# Mutating a minibinder against a bacterial aldolase

The target is a putative bacterial 4-hydroxy-4-methyl-2-oxoglutarate aldolase: MEERAMIVINERIEPDVPAELLDRLREIPPATIGHVLHFGFMDPALRPTGRRGFIVCGPAFTVRAMAIDSSVVHKAIDMARPGDVLVIDRNGDEKHACWGEMTSLAAHVKGLAATVVDGPLTDIVEIEDLGYLVFSRGVSPITTRGLAQTGEINTIVQCGGVSVSPGDIILADDNGVLVIKPEQIAMLVEHCEPLARAEPEKRRRLRAGEPLVEISGANRKIAATLAAQRGH

The starting binder has 79 residues: MDPEEALREFREIVEEEPFSEPDYEKAFFFAFEQIVKAKKKYNEEHPDDPIDPSDDDNVDELYDIMQRGQEKRERRARR

Folding the sequences together gives this model.
Amino acid sequence: MEERAMIVINERIEPDVPAELLDRLREIPPATIGHVLHFGFMDPALRPTGRRGFIVCGPAFTVRAMAIDSSVVHKAIDMARPGDVLVIDRNGDEKHACWGEMTSLAAHVKGLAATVVDGPLTDIVEIEDLGYLVFSRGVSPITTRGLAQTGEINTIVQCGGVSVSPGDIILADDNGVLVIKPEQIAMLVEHCEPLARAEPEKRRRLRAGEPLVEISGANRKIAATLAAQRGH
Amino acid sequence: MDPEEALREFREIVEEEPFSEPDYEKAFFFAFEQIVKAKKKYNEEHPDDPIDPSDDDNVDELYDIMQRGQEKRERRARR
């Protein structure tokens, strides 16, 4: 039995999330949501190259590109829409960069929000100069080929140790990448938006000399724990 | 569902054998959701003395349950 070429291309999924909720989510740092959720965060070894200092928020457009065959990556850029975040599963390859200057330029011109690749990238100086945001696991001068034999578009993938479905919401900044299910958005925004809005005032209080241990409530909680340890 | 019932269910999932990460994540978010809903209802009923969004002891209990469950699993892995 011969080994068969296997390409799977599924339609893009538009998440059922009101645009105004996504606009509000875009104003909430991933770390603020990290006060509540401890899952959905990709491996911290995925680091950003290119554009910095902004929060990125958009629907996941998922890609699985295997070994040295990266033809589906180019197809994915064509199929994605402005504001999408490409999420590229490299199927464990840590040697071959499927992403560099030309893919970054194409994605940038298309208006994609960012790319997250669970593998190396190349052309790091050119990507920094272009200002397109790419998360990667390292760098490599070894590239891929356009064999068009394997790959998947808009399937469930693994990236940074997190399962990502097409249409999941990617929220990212310089600290890392968070994957949020569409049904989680409203509740996270409702709870976390006040936390994010309170940050400037907390910062002001700290600069004015108010102790962090009081702002956080840690003194009160520690005192309660110590009292319980003594039976009082 | 009331938050204390949701926290009990979350604890049961966290301590269940075999441990299921998908079940854990679903139960965590469900309990969190019930806590947020209960706070919203309380604030609607008590507009003069609302719960500060940053003072949520029930959210702290979710993490305590997670931590205890993780410690239990780590003890079993050592045996």

The site joins two stretches of the target, His35 to Phe39 and a helical surface from Gln184 to Leu195, with Arg220 and Lys221 nearby. Binder helix 2 spans both stretches, helix 3 meets the first, and the loop between them touches the second.

All structures and effects on binding here are computed, and none has been tested experimentally. Each mutant is built on the current lead, the best design so far.

## Phe29Gln

Binder Phe29, in helix 2, rests against target Gln184 and Leu188. Bearing Phe29Gln, the binder is predicted to bind less strongly, so the starting design stays. Gln29 touches target Met187 instead. New contacts elsewhere apparently cannot make up for the lost aromatic surface.

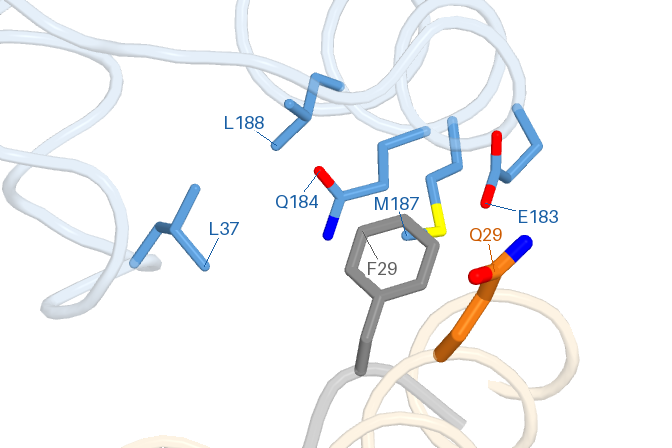
Phe29Gln, with the old side chain gray, the new one orange, and target Leu37, Glu183, Gln184, Met187 and Leu188 blue. Each close-up shows one of several predicted models, with close polar atoms joined by dashes; the text goes by what most predictions agree on, which may be fewer bonds.

## Lys37Leu

Binder Lys37, in helix 2, lies against target Met187. Once Lys37Leu is in the sequence, predicted affinity is higher, and this becomes the current lead. Leucine keeps the contact, and binder Asp55 gains a salt bridge to target Arg220. A nonpolar side chain probably suits the methionine better than a charged one.

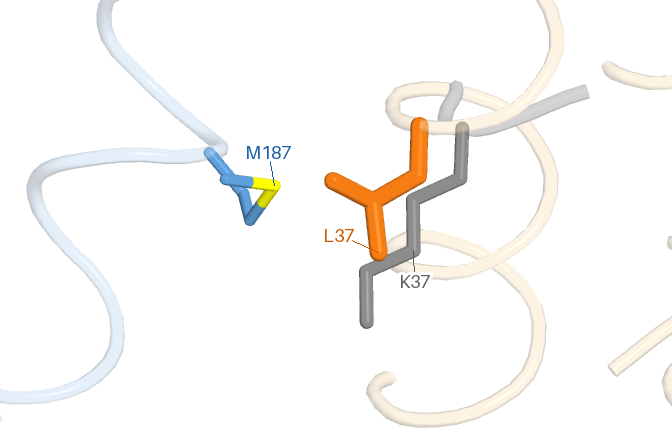
Lys37Leu beside target Met187.

## Ser54Leu

Ser54, in the binder's loop, only grazes target Leu195 and Lys202. Ser54Leu is modeled as roughly affinity-preserving and is not kept. Leucine settles against both residues, but other contacts come and go, perhaps canceling any benefit.

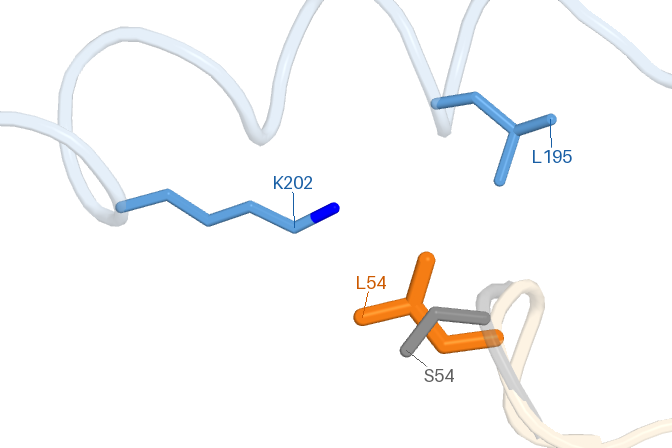
Ser54Leu with target Leu195 and Lys202.

## Phe29Glu + Asp55Gln

Binder Phe29 contacts target Leu37, Gln184 and Leu188, while binder Asp55 pairs with target Arg220. With both mutations, the binder is expected to bind far less strongly, and they are dropped. No reliable bound arrangement emerges. Placing a charge near leucines and removing a salt bridge could both contribute.

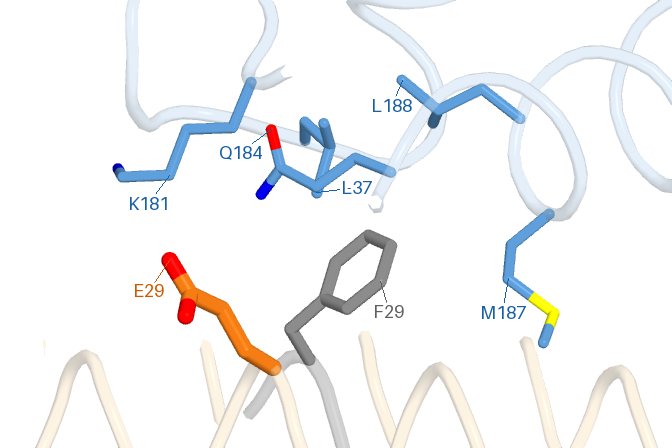
Phe29Glu with target Leu37, Lys181, Gln184, Met187 and Leu188.

## Val59Thr + Met66Tyr

In binder helix 3, Val59 scarcely reaches target His191, and Met66 leans on target His38. With Val59Thr + Met66Tyr in place, computed affinity is lower, so the current lead stands. Thr59 has no stable partner, although Tyr66 reaches both target His38 and Phe39. Either threonine's polarity or tyrosine's bulk may be responsible.

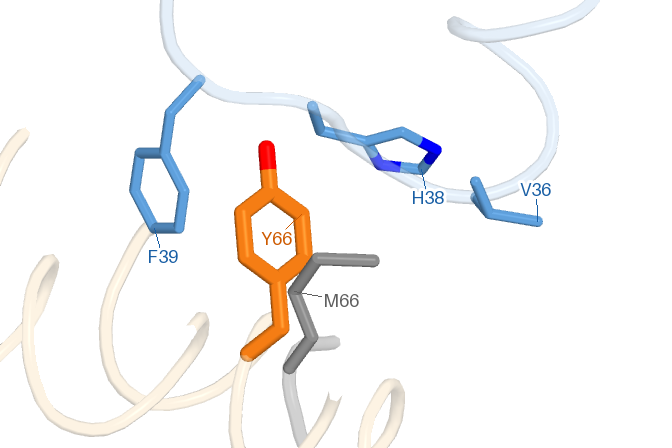
Met66Tyr near target Val36, His38 and Phe39.

## Ser54Trp

Binder Ser54 makes only glancing contact with target Leu195 and Lys202. Ser54Trp is predicted to be affinity-lowering and is set aside. The binder shifts: Trp54 meets target Glu190 and His191, while helix 2 loses contacts with target Met187, Leu188 and Glu190. Accommodating the large ring seems to disturb existing packing.

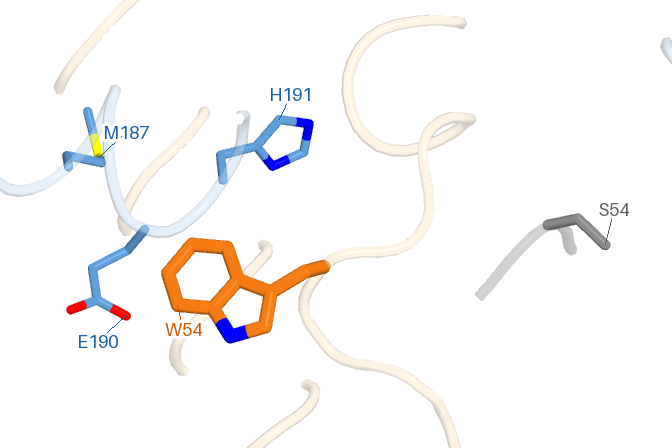
Ser54Trp near target Met187, Glu190 and His191, with the old binder laid onto the new pose.

## Phe28Tyr + Val59Met

Binder Phe28, in helix 2, contacts target Leu37 and Phe39, and binder Val59 just brushes target His191. Carrying both substitutions, the binder is predicted to bind more strongly and becomes the current lead. Tyr28 keeps the ring's contacts and adds a hydrogen bond to the backbone of target Val36. The longer Met59 lies against target His191. Either gain, or both, could explain the improvement.

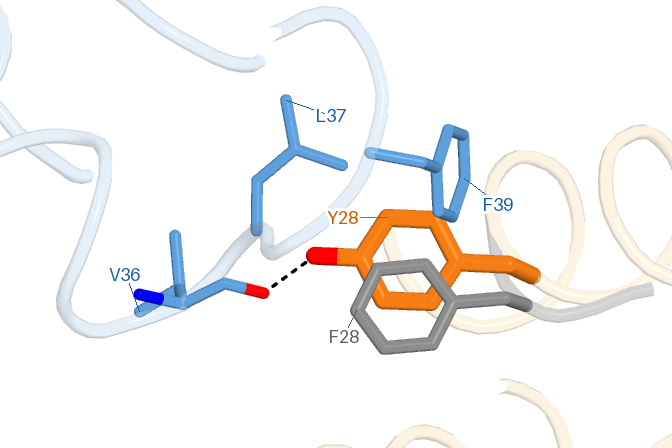
Phe28Tyr with target Val36, Leu37 and Phe39.

## Phe32Val

Binder Phe32, in helix 2, sits against target Met187, Leu188 and His191. Once valine replaces it, expected affinity is far lower, and phenylalanine stays. The mutant cannot be placed on the target with confidence. Valine is probably too short to span these residues.

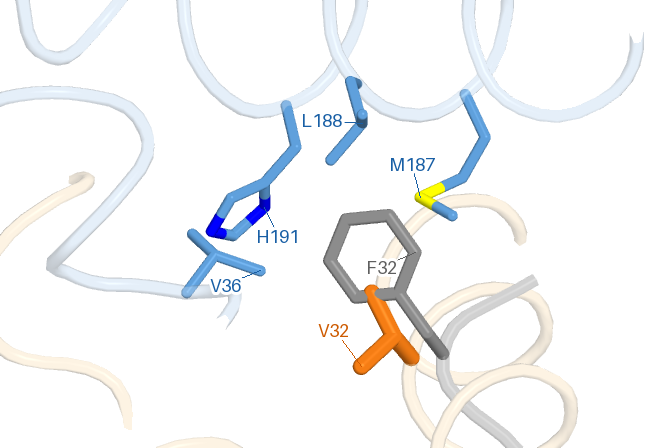
Phe32Val with target Val36, Met187, Leu188 and His191.

## Phe32Gln + Pro53Tyr

Binder Phe32 has those same partners, and Pro53, in the binder's loop, touches target Pro194 and Leu195. This mutant is modeled as sharply affinity-lowering and is discarded. Tyr53 keeps proline's partners. Gln32 trades the ring's packing for a hydrogen bond to target His191, while binder Lys39 loses its own bond to that histidine. Lost packing is a plausible cause, though Tyr53 may contribute.

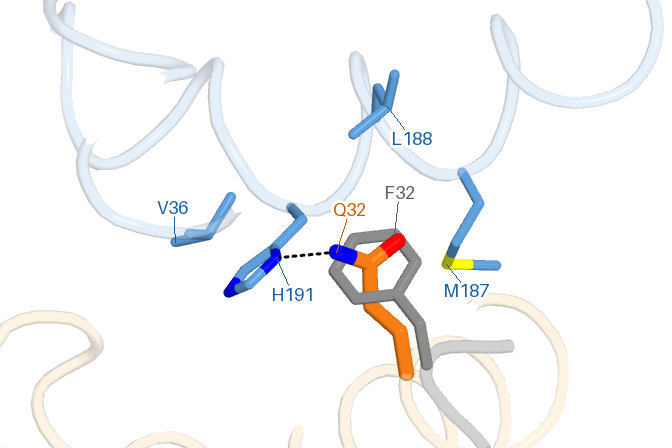
Phe32Gln with target Val36, Met187, Leu188 and His191.

## Tyr63Leu + Gln70Glu

In binder helix 3, Tyr63 touches and hydrogen-bonds to target His38, while Gln70 contacts target Phe39. Bearing Tyr63Leu + Gln70Glu, the binder is expected to bind more strongly, and both are carried forward. Leu63 now rests on target Val36, and Glu70 stays against target Phe39. A snug aliphatic contact may outweigh the lost hydrogen bond, but the pair shares the credit.

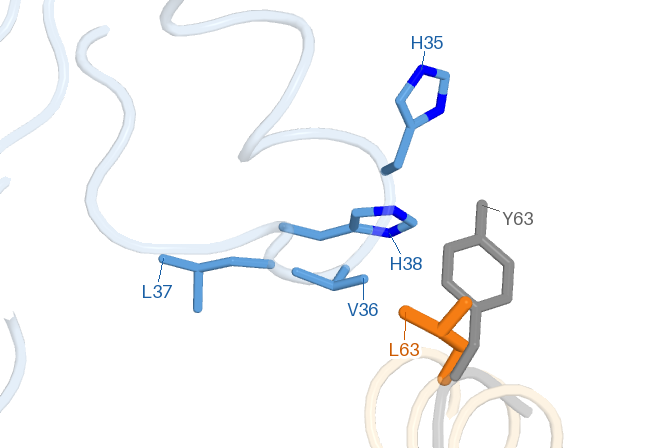
Tyr63Leu with target His35, Val36, Leu37 and His38.

## Phe29Val + Glu70Gln

Binder Phe29 now spans target Leu37, Phe39, Gln184 and Leu188, and binder Glu70 meets target Phe39. With these mutations in the sequence, predicted affinity falls, and neither is kept. Val29 retains only target Gln184, while Gln70 moves to target His38. The loss of hydrophobic coverage echoes Phe29Gln, although the reversion at position 70 may also matter.

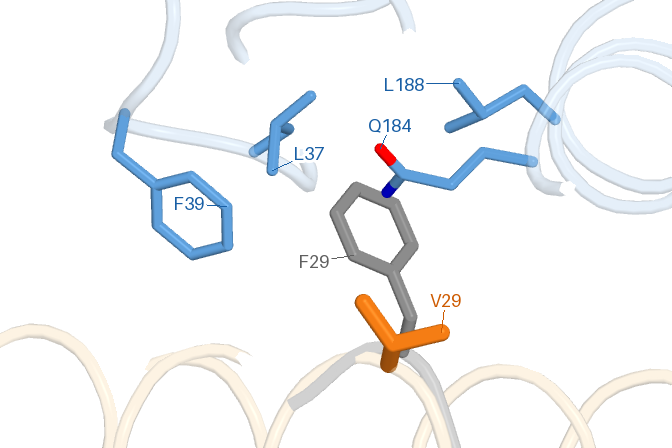
Phe29Val with target Leu37, Phe39, Gln184 and Leu188.

## Tyr28Phe + Phe32Tyr

Binder Tyr28 hydrogen-bonds to the backbone of target Val36, and binder Phe32 contacts target Val36, Met187, Leu188 and His191. The swap is computed to be strongly affinity-lowering, so the current lead remains. Phe28 cannot make the hydrogen bond, Tyr32 no longer touches target Val36, and the binder's own Val36 and Leu37 lose target Met187. Removing one hydroxyl and crowding another into a largely nonpolar patch may both be costly.

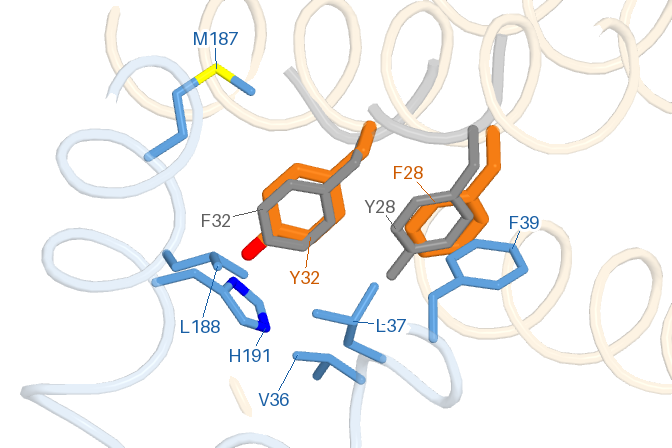
Tyr28Phe + Phe32Tyr with target Val36, Leu37, Phe39, Met187, Leu188 and His191.

## Leu63Phe + Met66Ile

Binder Leu63 touches target Val36, while binder Met66 lies across target Leu37, His38 and Phe39. With this pair, the binder is predicted to bind much less strongly, and both are rejected. Phe63 adds target His38, but Ile66 is left only grazing that residue, and binder Asp55 loses its salt bridge to target Arg220. Branched isoleucine may lack methionine's reach, or the larger ring may displace its neighbors.

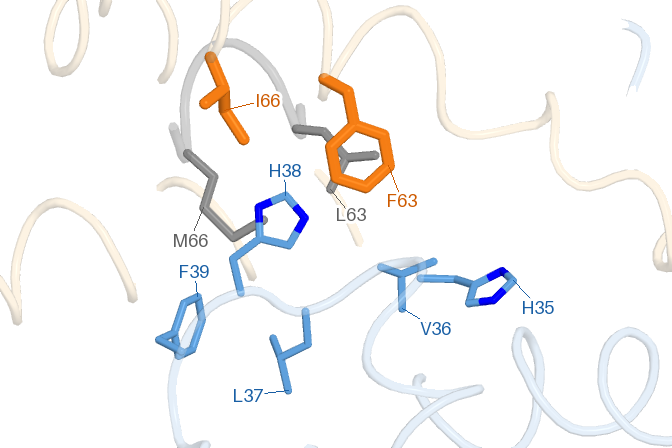
Leu63Phe + Met66Ile along target His35 to Phe39.

## Met59Lys

Binder Met59 bridges target Val36 and His191. Once Met59Lys is introduced, modeled affinity is far lower, so methionine stays. Lysine hardly engages either partner, and helix 2 loses contacts too. Since the two side chains are similar in length, the cost of burying a charge is the likely reason.

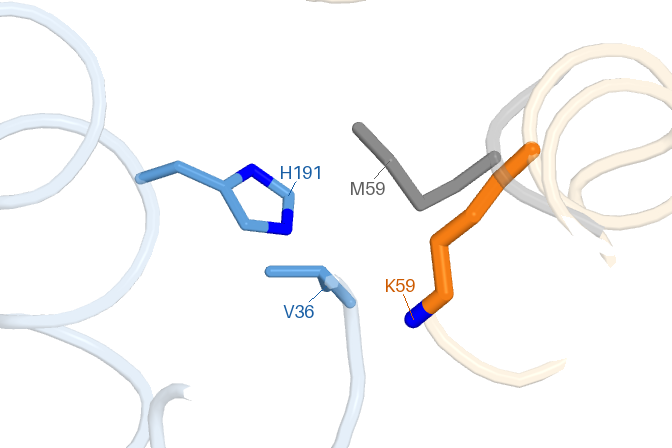
Met59Lys with target Val36 and His191.

## Glu25Leu + Leu37Glu

In binder helix 2, Glu25 contacts target Phe39 and Leu37 contacts target Met187. This mutant is predicted to lower affinity greatly and is dropped. Leu25 keeps its partner, whereas Glu37 makes no lasting target contact. That fits the nonpolar preference suggested by Lys37Leu, though an effect of Leu25 cannot be excluded.

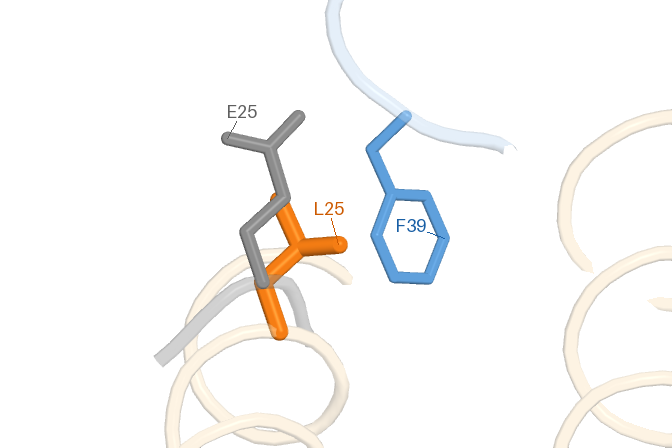
Glu25Leu beside target Phe39.

## Glu33Asn + Lys40Arg

Also in binder helix 2, Glu33 touches target Met187 and Lys40 rests against target Glu190. Bearing both substitutions, the binder is computed to bind more strongly and becomes the current lead. Asn33 keeps the methionine contact, while Arg40 forms a salt bridge with target Glu190. The charge pairing may help, as may removing a charge beside the methionine.

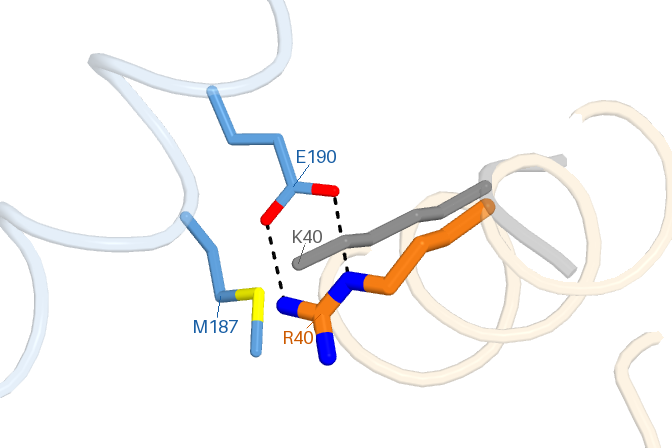
Lys40Arg with target Met187 and Glu190.

## Phe29Trp + Asn33Pro

Binder Phe29 covers target Leu37, Phe39, Gln184 and Leu188, and binder Asn33 touches target Met187. With Phe29Trp + Asn33Pro in place, expected affinity is about unchanged, and the current lead is retained. Both new residues keep the same partners. Another large aromatic appears acceptable at position 29. Proline usually strains a helix, and the contacts do not explain its tolerance here.

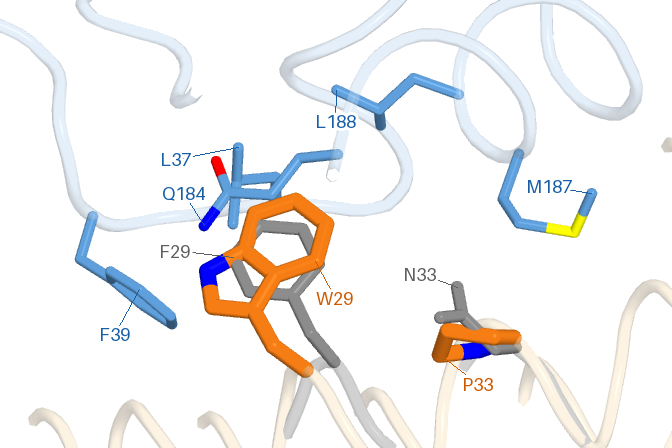
Phe29Trp + Asn33Pro with target Leu37, Phe39, Gln184, Met187 and Leu188.

## The resulting design

The best design carries Phe28Tyr + Glu33Asn + Lys37Leu + Lys40Arg + Val59Met + Tyr63Leu + Gln70Glu. It is predicted to bind far better than the start, through a confidently modeled interface.

Its sequence is: MDPEEALREFREIVEEEPFSEPDYEKAYFFAFNQIVLAKRKYNEEHPDDPIDPSDDDNMDELLDIMQRGEEKRERRARR

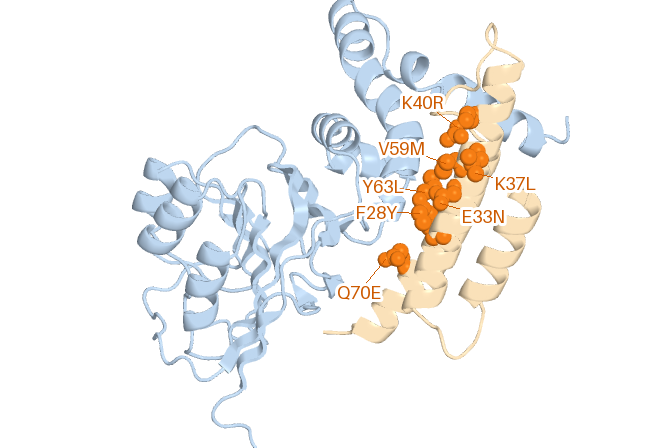
The final complex, with the target pale blue, the binder pale orange, and side chains that differ from the start as orange spheres.

## What this target wants

The predictions favor a hydrophobic face joining target Val36, Leu37 and Phe39 to target Met187, Leu188 and His191. On the binder, that means phenylalanine at 32, a large aromatic at 29, leucine at 37 and methionine at 59. Leucine at 63 and methionine at 66 are also favored, on evidence from paired mutations only.

Polar contacts complete the favored interface: binder Tyr28 bonds to the backbone of target Val36, binder Arg40 pairs with target Glu190, and binder Asp55 pairs with target Arg220 and Lys221. Their separate contributions are unresolved.

The predictions argue against small or polar replacements at binder positions 29 and 32, charges at 37 and 59, and tryptophan at 54. They tend to favor new contacts that leave the central packing largely intact.